Biochemist: The target is a PAS domain-containing protein from Hyphomicrobiales: MEGMFRDARLAHLFDYWRERRGNRPAPARRNIRPMEIPSILSIIHLIDVYENPLAFRHRLIGSEIIEALGRDVTGKWVDEEIYGEMAGEVFDGLAAVAWEMRPYRRLSRLDWIARPWLAMESLEMPLLDDDGRVNMILVGSSHFTVGADWGVARRLSWPITV

The starting minibinder is: MDWKKIFKMLQDMIRFLDSEDTEILRKLLDLFESAESSEGKIEVAEIIMKFFEEVEDDDDDDDRDRRRRRRRRRRRR

In silico complex, binder last:
């Protein structure tokens, strides 16, 4: 646990998600209740998962994320319009969460939106519908400044065993 | 008291509800922002929290979260 998350709010979110899932592989959206985690909502966003074809859409985005990125992408698809050259890697990351039905931790530099001094730690976790399919992804995103010598060039990812 | 931080917390709580019936909460948030005194802001915030609790509870009326979209009557319902 020490060292898993740089931001304690992501550890809080992971513990909450784990508690809410009980004996299932992941919780449902209804199991995630804002009144139970008000202090970390600002770093949370939800992504809808669509199938046939596989696609992802931003359902809601917390205020700290909007401030860090300088725009509100609620309702926008995960595509090149939003993510530019990183769109494929972002898409593949979300696909891995949906297909493998397990959380991922990621570290990313935001140089692709001309903010090379800004990095993001993210936690991406599946949510299930009543049929046991991943229909949403619960994401926490913590933004922080980095110096030119920070070693993460673009994006690192680690699955989390639950 | 950091009223900007509290405003953002309330705003994020309302965003997270996924309920179609958040209009009154959003109007209350506007009142919170426009209130000129700390006492006024506290009063509005308390009202917001009470309404938030009620909106969240209404989403559990028959069956937890399988509710309006998948209810036999509405879907088919």
């Amino acid at each position: 646990m020490e060292g898993m998350f740089r931001d304690a709010r992501l550890a809080h979110l992971f513990d909450y998600w784990r508690e809410r899932r009980g004996n299932r592989p992941a919780p449902a959206r209804r199991n995630i209740r804002p009144m139970e985690i008000p202090s970390i909502l600002s770093i949370i966003h939800l992504i809808d998962v669509y199938e046939n074809p596989l696609a992802f859409r931003h359902r809601l985005i917390g205020s700290e994320i909007i401030e860090a990125l300088g725009r509100d992408v609620t309702g926008k698809w995960v595509d090149e319009e939003i993510y530019g050259e990183m769109a494929g890697e972002v898409f593949d990351g979300l696909a891995a969460v949906a297909w493998e039905m397990r959380p991922y931790r990621r570290l990313s530099r935001l140089d692709w939106i001309a903010r090379p001094w800004l990095a993001m730690e993210s936690l991406e976790m599946p949510l299930l519908d009543d049929d046991g399919r991943v229909n949403m992804i619960l994401v926490g995103s913590s933004h922080f400044t980095v110096g030119a010598d920070w070693g993460v060039a673009r994006r690192l990812s680690w699955p989390i065993t639950v | 008291m950091d009223w900007k931080k509290i405003f953002k917390m309330l705003q994020d709580m309302i965003r997270f509800l996924d309920s179609e019936d958040t209009e009154i909460l959003r109007k209350l948030l506007d009142l919170f922002e426009s209130a000129e005194s700390s006492e006024g802001k506290i009063e509005v915030a308390e009202i917001i929290m009470k309404f938030f609790e009620e909106v969240e509870d209404d989403d559990d009326d028959d069956d937890r979260d399988r509710r309006r979209r998948r209810r036999r009557r509405r879907r088919r319902r």

Structural biologist: Every structure and binding outcome here comes from computed models of the complex, not from measurement.

Biochemist: The first mutant changes binder glutamate 56 to glutamine, aspartate 60 to glutamate and arginine 64 to leucine. Glu56 rests against target Met35, Asp60 forms a salt bridge with target Arg33, and Arg64 has no stable partner. Does it gain or lose affinity?

Structural biologist: Neither; predicted affinity is conserved, so the starting design remains our reference. Gln56 touches target Arg33 and Met35, while Glu60 and Leu64 make no lasting contact. The Asp60 bridge seems dispensable here.

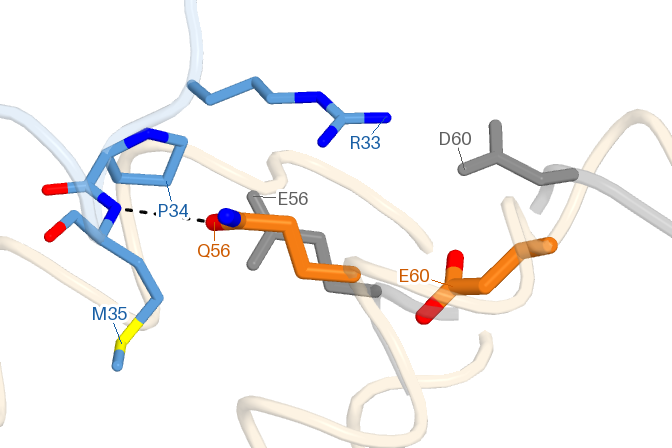
Glutamate 56 to glutamine and aspartate 60 to glutamate, with old side chains gray, new ones orange, and target Arg33, Pro34 and Met35 blue. Dashes in these pictures mark polar contacts in a single prediction; some don't hold up in repeat predictions, and the text doesn't count them.

Biochemist: Binder Asp12 sits against target Leu41, Ser42 and Gly62, and hydrogen-bonds to Ser63's backbone and side chain. Does aspartate 12 to glutamate, with noncontacting arginine 66 to tyrosine, bind more strongly?

Structural biologist: No, it is predicted to be weaker. Glu12 loses target Gly62 and the Ser63 backbone bond, though Glu56 gains a bridge to target Arg33. Tyr66 stays free. Glutamate's extra carbon probably spoils a close fit.

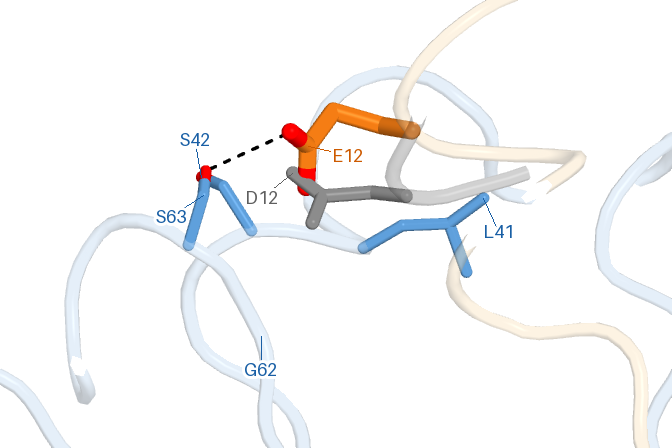
Aspartate 12 to glutamate beside target Leu41, Ser42, Gly62 and Ser63.

Biochemist: How does methionine 13 to glutamine, glutamate 53 to aspartate and aspartate 65 to serine compare? Met13 touches target Met35 and Leu41, Glu53 touches Met35, and Asp65 has no steady partner.

Structural biologist: Its computed affinity falls short. Gln13 meets target Pro34 and Leu41, but neither it nor Asp53 holds Met35, and Ser65 stays free. Poorer cover of that greasy patch may be responsible.

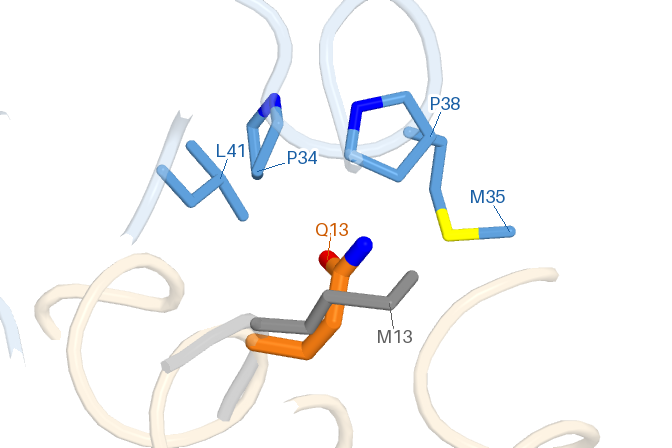
Methionine 13 to glutamine near target Pro34, Met35, Pro38 and Leu41.

Biochemist: Take lysine 8 to glycine, phenylalanine 52 to tryptophan and glutamate 56 to leucine. Lys8 pairs with target Glu67, Phe52 covers target Pro34 and Met35, and Glu56 also meets Met35. Is affinity gained or lost?

Structural biologist: It is predicted to be lost. No reliable binding arrangement emerges, so contacts cannot tell us which mutation matters.

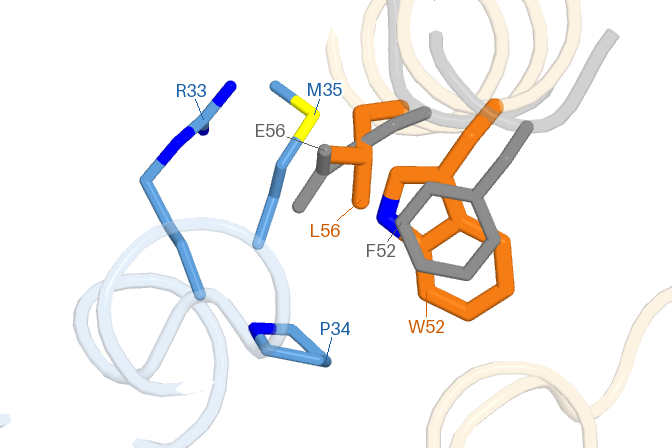
Phenylalanine 52 to tryptophan and glutamate 56 to leucine by target Arg33, Pro34 and Met35.

Biochemist: In the binder's tail, Arg70 pairs with target Asp130 and Arg74 is unengaged. Does arginine 70 to isoleucine with arginine 74 to tyrosine strengthen binding?

Structural biologist: No, modelled binding is equivalent. Neither new residue settles on the target, suggesting that this bridge contributes little.

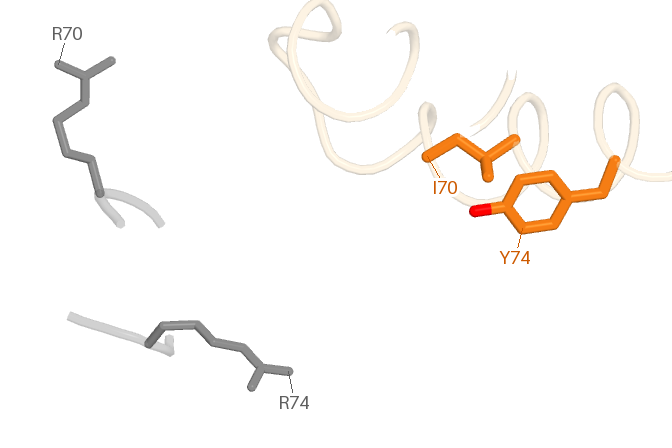
Arginine 70 to isoleucine and arginine 74 to tyrosine, with the old binder laid onto the new pose and no target residue close enough to draw.

Biochemist: Back at the binder residues covering target Pro34 and Met35, how does phenylalanine 52 to lysine with glutamate 56 to tyrosine compare?

Structural biologist: It falls far short in predicted affinity, with no dependable pose. A charge at position 52 may suit that nonpolar surface badly, but Tyr56 could contribute too.

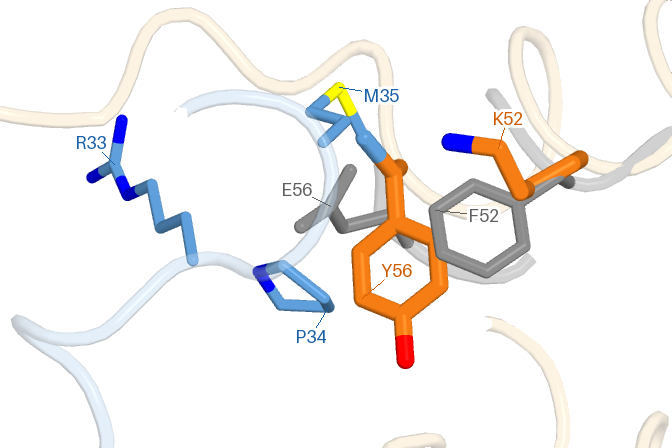
Phenylalanine 52 to lysine and glutamate 56 to tyrosine by target Arg33, Pro34 and Met35.

Biochemist: Does aspartate 12 to isoleucine with aspartate 60 to tyrosine raise or lower affinity? The aspartates hold target Ser63 and Arg33, respectively.

Structural biologist: Computed affinity drops sharply, and the binder's placement is uncertain. Isoleucine's side chain cannot hydrogen-bond to target Ser63, a plausible part of the cost.

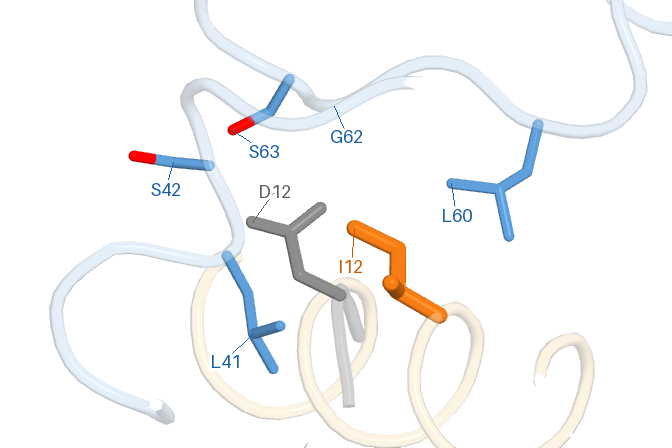
Aspartate 12 to isoleucine near target Leu41, Ser42, Gly62 and Ser63.

Biochemist: Is glutamate 53 to threonine with arginine 66 to tyrosine stronger? Of the two original residues, only Glu53 touches the target, at Met35.

Structural biologist: No, it is predicted to be equivalent. Neither replacement makes a stable contact, and binder Phe52 loses target Pro34, so those particular contacts look expendable.

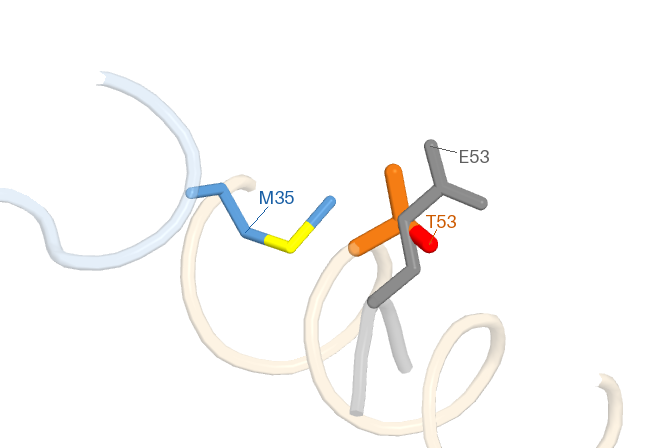
Glutamate 53 to threonine beside target Met35.

Biochemist: Phe16, on the binder's first helix, nestles among target Arg29, Ile32, Pro34, Leu41, Ile44 and Leu60, its backbone bonded to Arg29. How does phenylalanine 16 to tryptophan compare, alongside noncontacting glutamate 20 to aspartate?

Structural biologist: It outperforms the reference in predicted affinity, and both mutations carry forward. The pose shifts, and Trp16 keeps those partners while adding target Leu46 and a backbone hydrogen bond to target Arg59. Binder Met13 and Glu56 leave target Met35, with Glu56 now bridging to target Arg33. Asp20 stays free, so better filling of the hydrophobic pocket is the likely explanation, though the mutations are not separated.

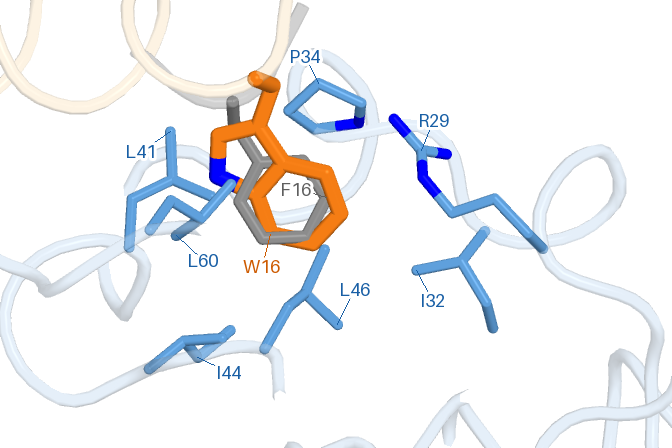
Phenylalanine 16 to tryptophan among target Arg29, Ile32, Pro34, Leu41, Ile44, Leu46 and Leu60.

Biochemist: In this new reference, Met49 touches target Met35, and Phe52 covers target Pro34 and Met35. Does methionine 49 to tryptophan with phenylalanine 52 to glycine gain affinity or lose it?

Structural biologist: It loses predicted affinity. Trp49 reaches target Met35 and Pro38, but Gly52 only grazes Met35, and binder Trp16 loses its bond to target Arg59. Nearby bulk apparently cannot replace the ring, and glycine may loosen the helix.

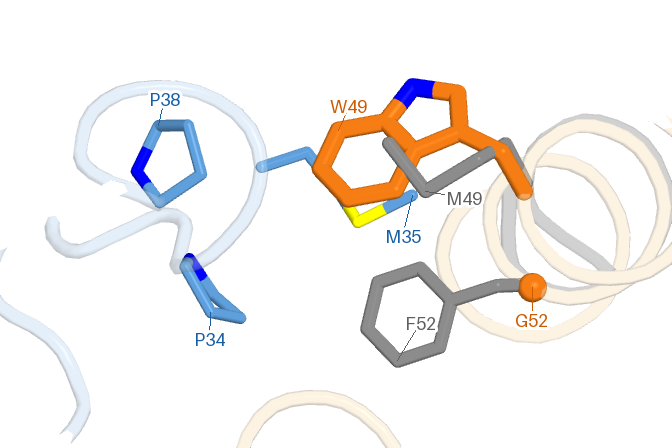
Methionine 49 to tryptophan and phenylalanine 52 to glycine by target Pro34, Met35 and Pro38.

Biochemist: Is methionine 9 to glutamate, glutamate 53 to methionine and glutamate 56 to arginine a stronger combination? The originals contact target Pro38, Met35 and Arg33, respectively.

Structural biologist: No, it is modelled as weaker. Glu9 and Met53 keep their partners, but Arg56 puts a positive charge beside target Arg33. Trading attraction for repulsion probably hurts, as may a charge against target Pro38.

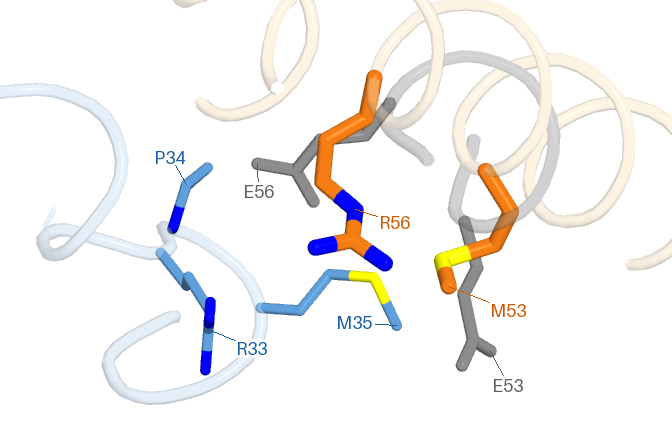
Glutamate 56 to arginine and glutamate 53 to methionine by target Arg33, Pro34 and Met35.

Biochemist: How does arginine 15 to tyrosine, phenylalanine 52 to alanine and glutamate 56 to proline fare? Arg15 and Glu56 bridge to target Asp72 and Arg33, while Phe52 covers target Pro34 and Met35.

Structural biologist: Its expected affinity is far below the reference, and no pose is trustworthy. Removing the charges and the Phe52 ring could matter, as could proline distorting the third helix.

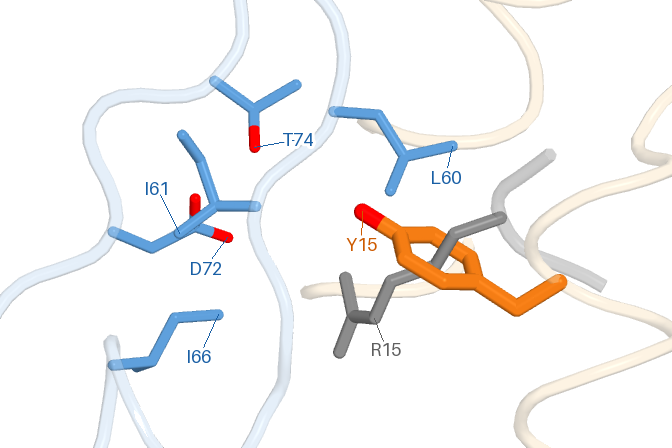
Arginine 15 to tyrosine near target Leu60, Ile61, Ile66, Asp72 and Thr74.

Biochemist: On the Trp16 reference, does aspartate 12 to isoleucine with aspartate 60 to tyrosine gain or lose? The aspartates still hold target Ser63 and Arg33.

Structural biologist: It loses heavily in predicted affinity. Ile12 touches target Leu41 and Gly62 without bonding to Ser63, and Tyr60 trades the bridge for contact with target Arg30. Packing seems a poor substitute for those polar interactions.

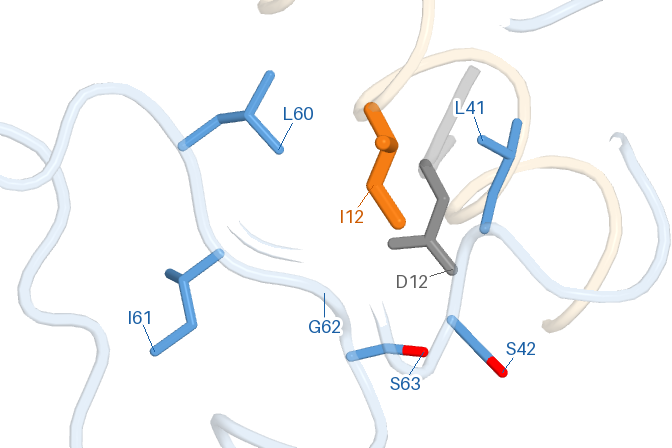
Aspartate 12 to isoleucine among target Leu41, Ser42, Leu60, Ile61, Gly62 and Ser63.

Biochemist: Trp16 fills the target's pocket, Phe52 covers its Pro34 and Met35, and Asp57 pairs with its Arg33. Is tryptophan 16 to valine, phenylalanine 52 to leucine and aspartate 57 to glutamate stronger?

Structural biologist: No, it is predicted to be much weaker, without a credible docking. Valine probably leaves the pocket underfilled, although the other mutations may share the blame.

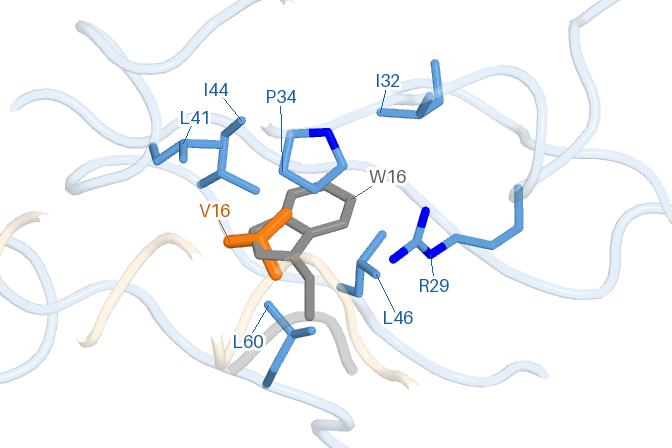
Tryptophan 16 to valine among target Ile32, Pro34, Leu41, Ile44, Leu46 and Leu60.

Biochemist: At the same pocket, how does tryptophan 16 to isoleucine compare, together with arginine 67 to tyrosine? Arg67 only brushes target Asp130.

Structural biologist: Its computed affinity falls far short, and the pose is unresolved. Since Arg67 is marginal, I infer that position 16 needs size as well as hydrophobicity.

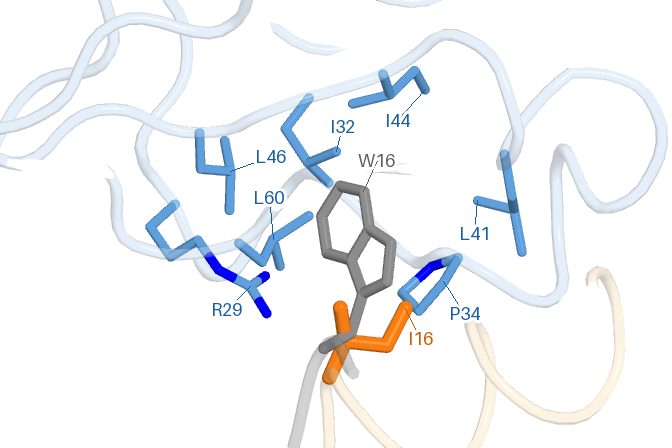
Tryptophan 16 to isoleucine, laid onto the earlier design's pose, among target Ile32, Leu41, Ile44, Leu46 and Leu60.

Biochemist: Does methionine 9 to arginine with phenylalanine 52 to asparagine raise or lower affinity? Met9 lies on target Pro38, and Phe52 on target Pro34 and Met35.

Structural biologist: Predicted affinity plunges, and the binder cannot be placed reliably. Both mutations make nonpolar contact residues polar, which likely mismatches this surface.

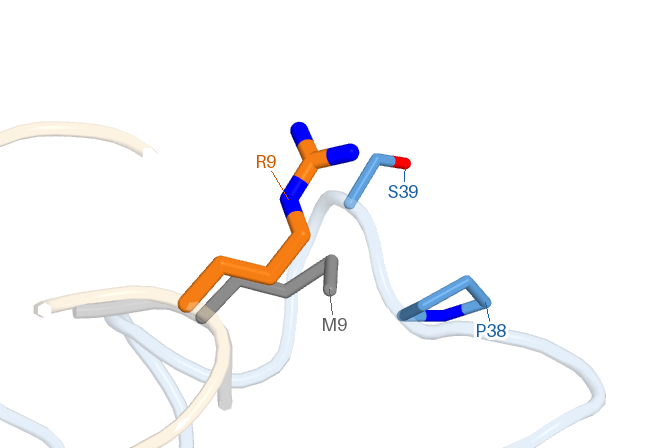
Methionine 9 to arginine beside target Pro38 and Ser39.

Biochemist: Is aspartate 12 to proline, arginine 15 to leucine and arginine 67 to threonine stronger? Asp12 bonds to target Ser63, Arg15 pairs with target Asp72, and Arg67 skims target Asp130.

Structural biologist: No, modelled binding is far weaker, with no convincing complex. Proline removes the hydrogen-bonding side chain and may kink the first helix, though its effect is not isolated.

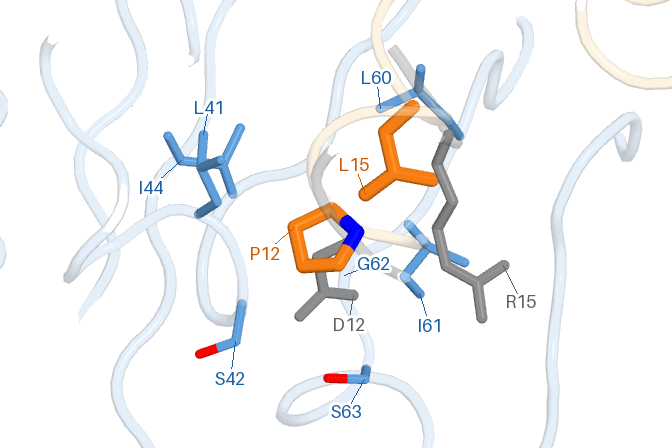
Arginine 15 to leucine and aspartate 12 to proline near target Leu41, Leu60, Ile61, Gly62 and Ser63.

Biochemist: How does methionine 9 to histidine with aspartate 12 to serine compare? These replace the partners of target Pro38 and Ser63.

Structural biologist: It is predicted to bind far less well, and its geometry is uncertain. Serine can hydrogen-bond but may lack aspartate's reach and charge; His9 could also cost something.

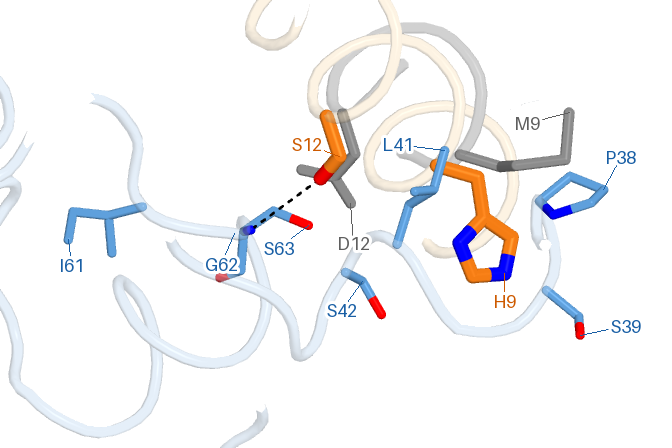
Aspartate 12 to serine and methionine 9 to histidine near target Pro38, Leu41, Ser42, Gly62 and Ser63.

Biochemist: Does arginine 15 to lysine, glutamate 56 to leucine and arginine 74 to tyrosine gain or lose? Arg15 and Glu56 bridge to target Asp72 and Arg33, and Arg74 is unengaged.

Structural biologist: It gains predicted affinity and becomes the reference. Lys15 lies against target Leu60 and bonds to the target's Ile61 backbone, Leu56 covers target Pro34 and Met35, and Tyr74 meets target Tyr50. Binder Glu53 picks up target Arg33, and Met13 regains target Met35. Fuller nonpolar cover may help, but no mutation earns sole credit. Leu56 also appears in the weaker mutant with Gly8 and Trp52, so context seems to matter.

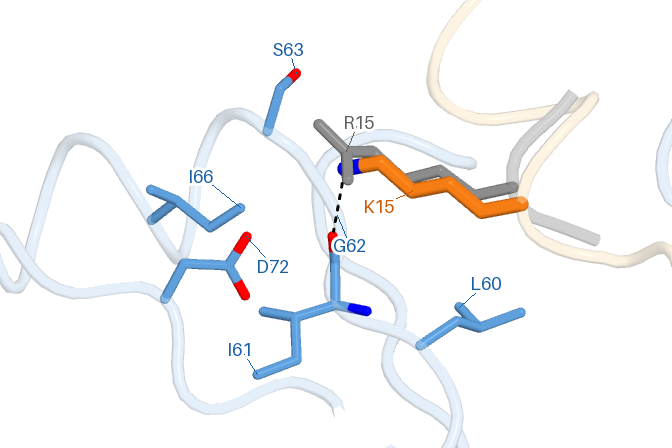
Arginine 15 to lysine near target Leu60, Ile61, Gly62, Ser63, Ile66 and Asp72.

Biochemist: Which design is best overall?

Structural biologist: That one, with predicted binding far better than the start. It carries arginine 15 to lysine, phenylalanine 16 to tryptophan, glutamate 20 to aspartate, glutamate 56 to leucine and arginine 74 to tyrosine: MDWKKIFKMLQDMIKWLDSDDTEILRKLLDLFESAESSEGKIEVAEIIMKFFEEVLDDDDDDDRDRRRRRRRRYRRR

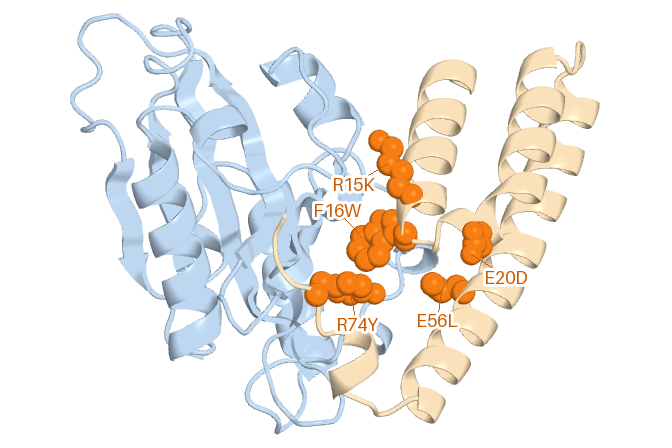
The whole final complex, with the target pale blue, the binder pale orange and side chains that differ from the start as orange spheres.

Biochemist: What does this target want from a binder?

Structural biologist: On the binder's first helix, the predictions favor a large aromatic at 16, preferably tryptophan, for the pocket lined by target Ile32, Leu41, Ile44, Leu46 and Leu60. They also favor aspartate at 12, bonded to target Ser63; every mutant replacing it fares worse. Binder Met9, Met13, Phe52 and Leu56 provide nonpolar cover for target Pro34, Met35 and Pro38. Around that core, lysine at 15 suits the target's Ile61 backbone, and acidic residues at 53, 57 and 60 complement target Arg33, though 53, 60 and the tail tolerate some change.

Because the mutations come in groups, these preferences are inferences. The predictions argue against small branched residues at 16, small or polar ones at 52, positive charge facing target Arg33, and proline or glycine within the contacting helices.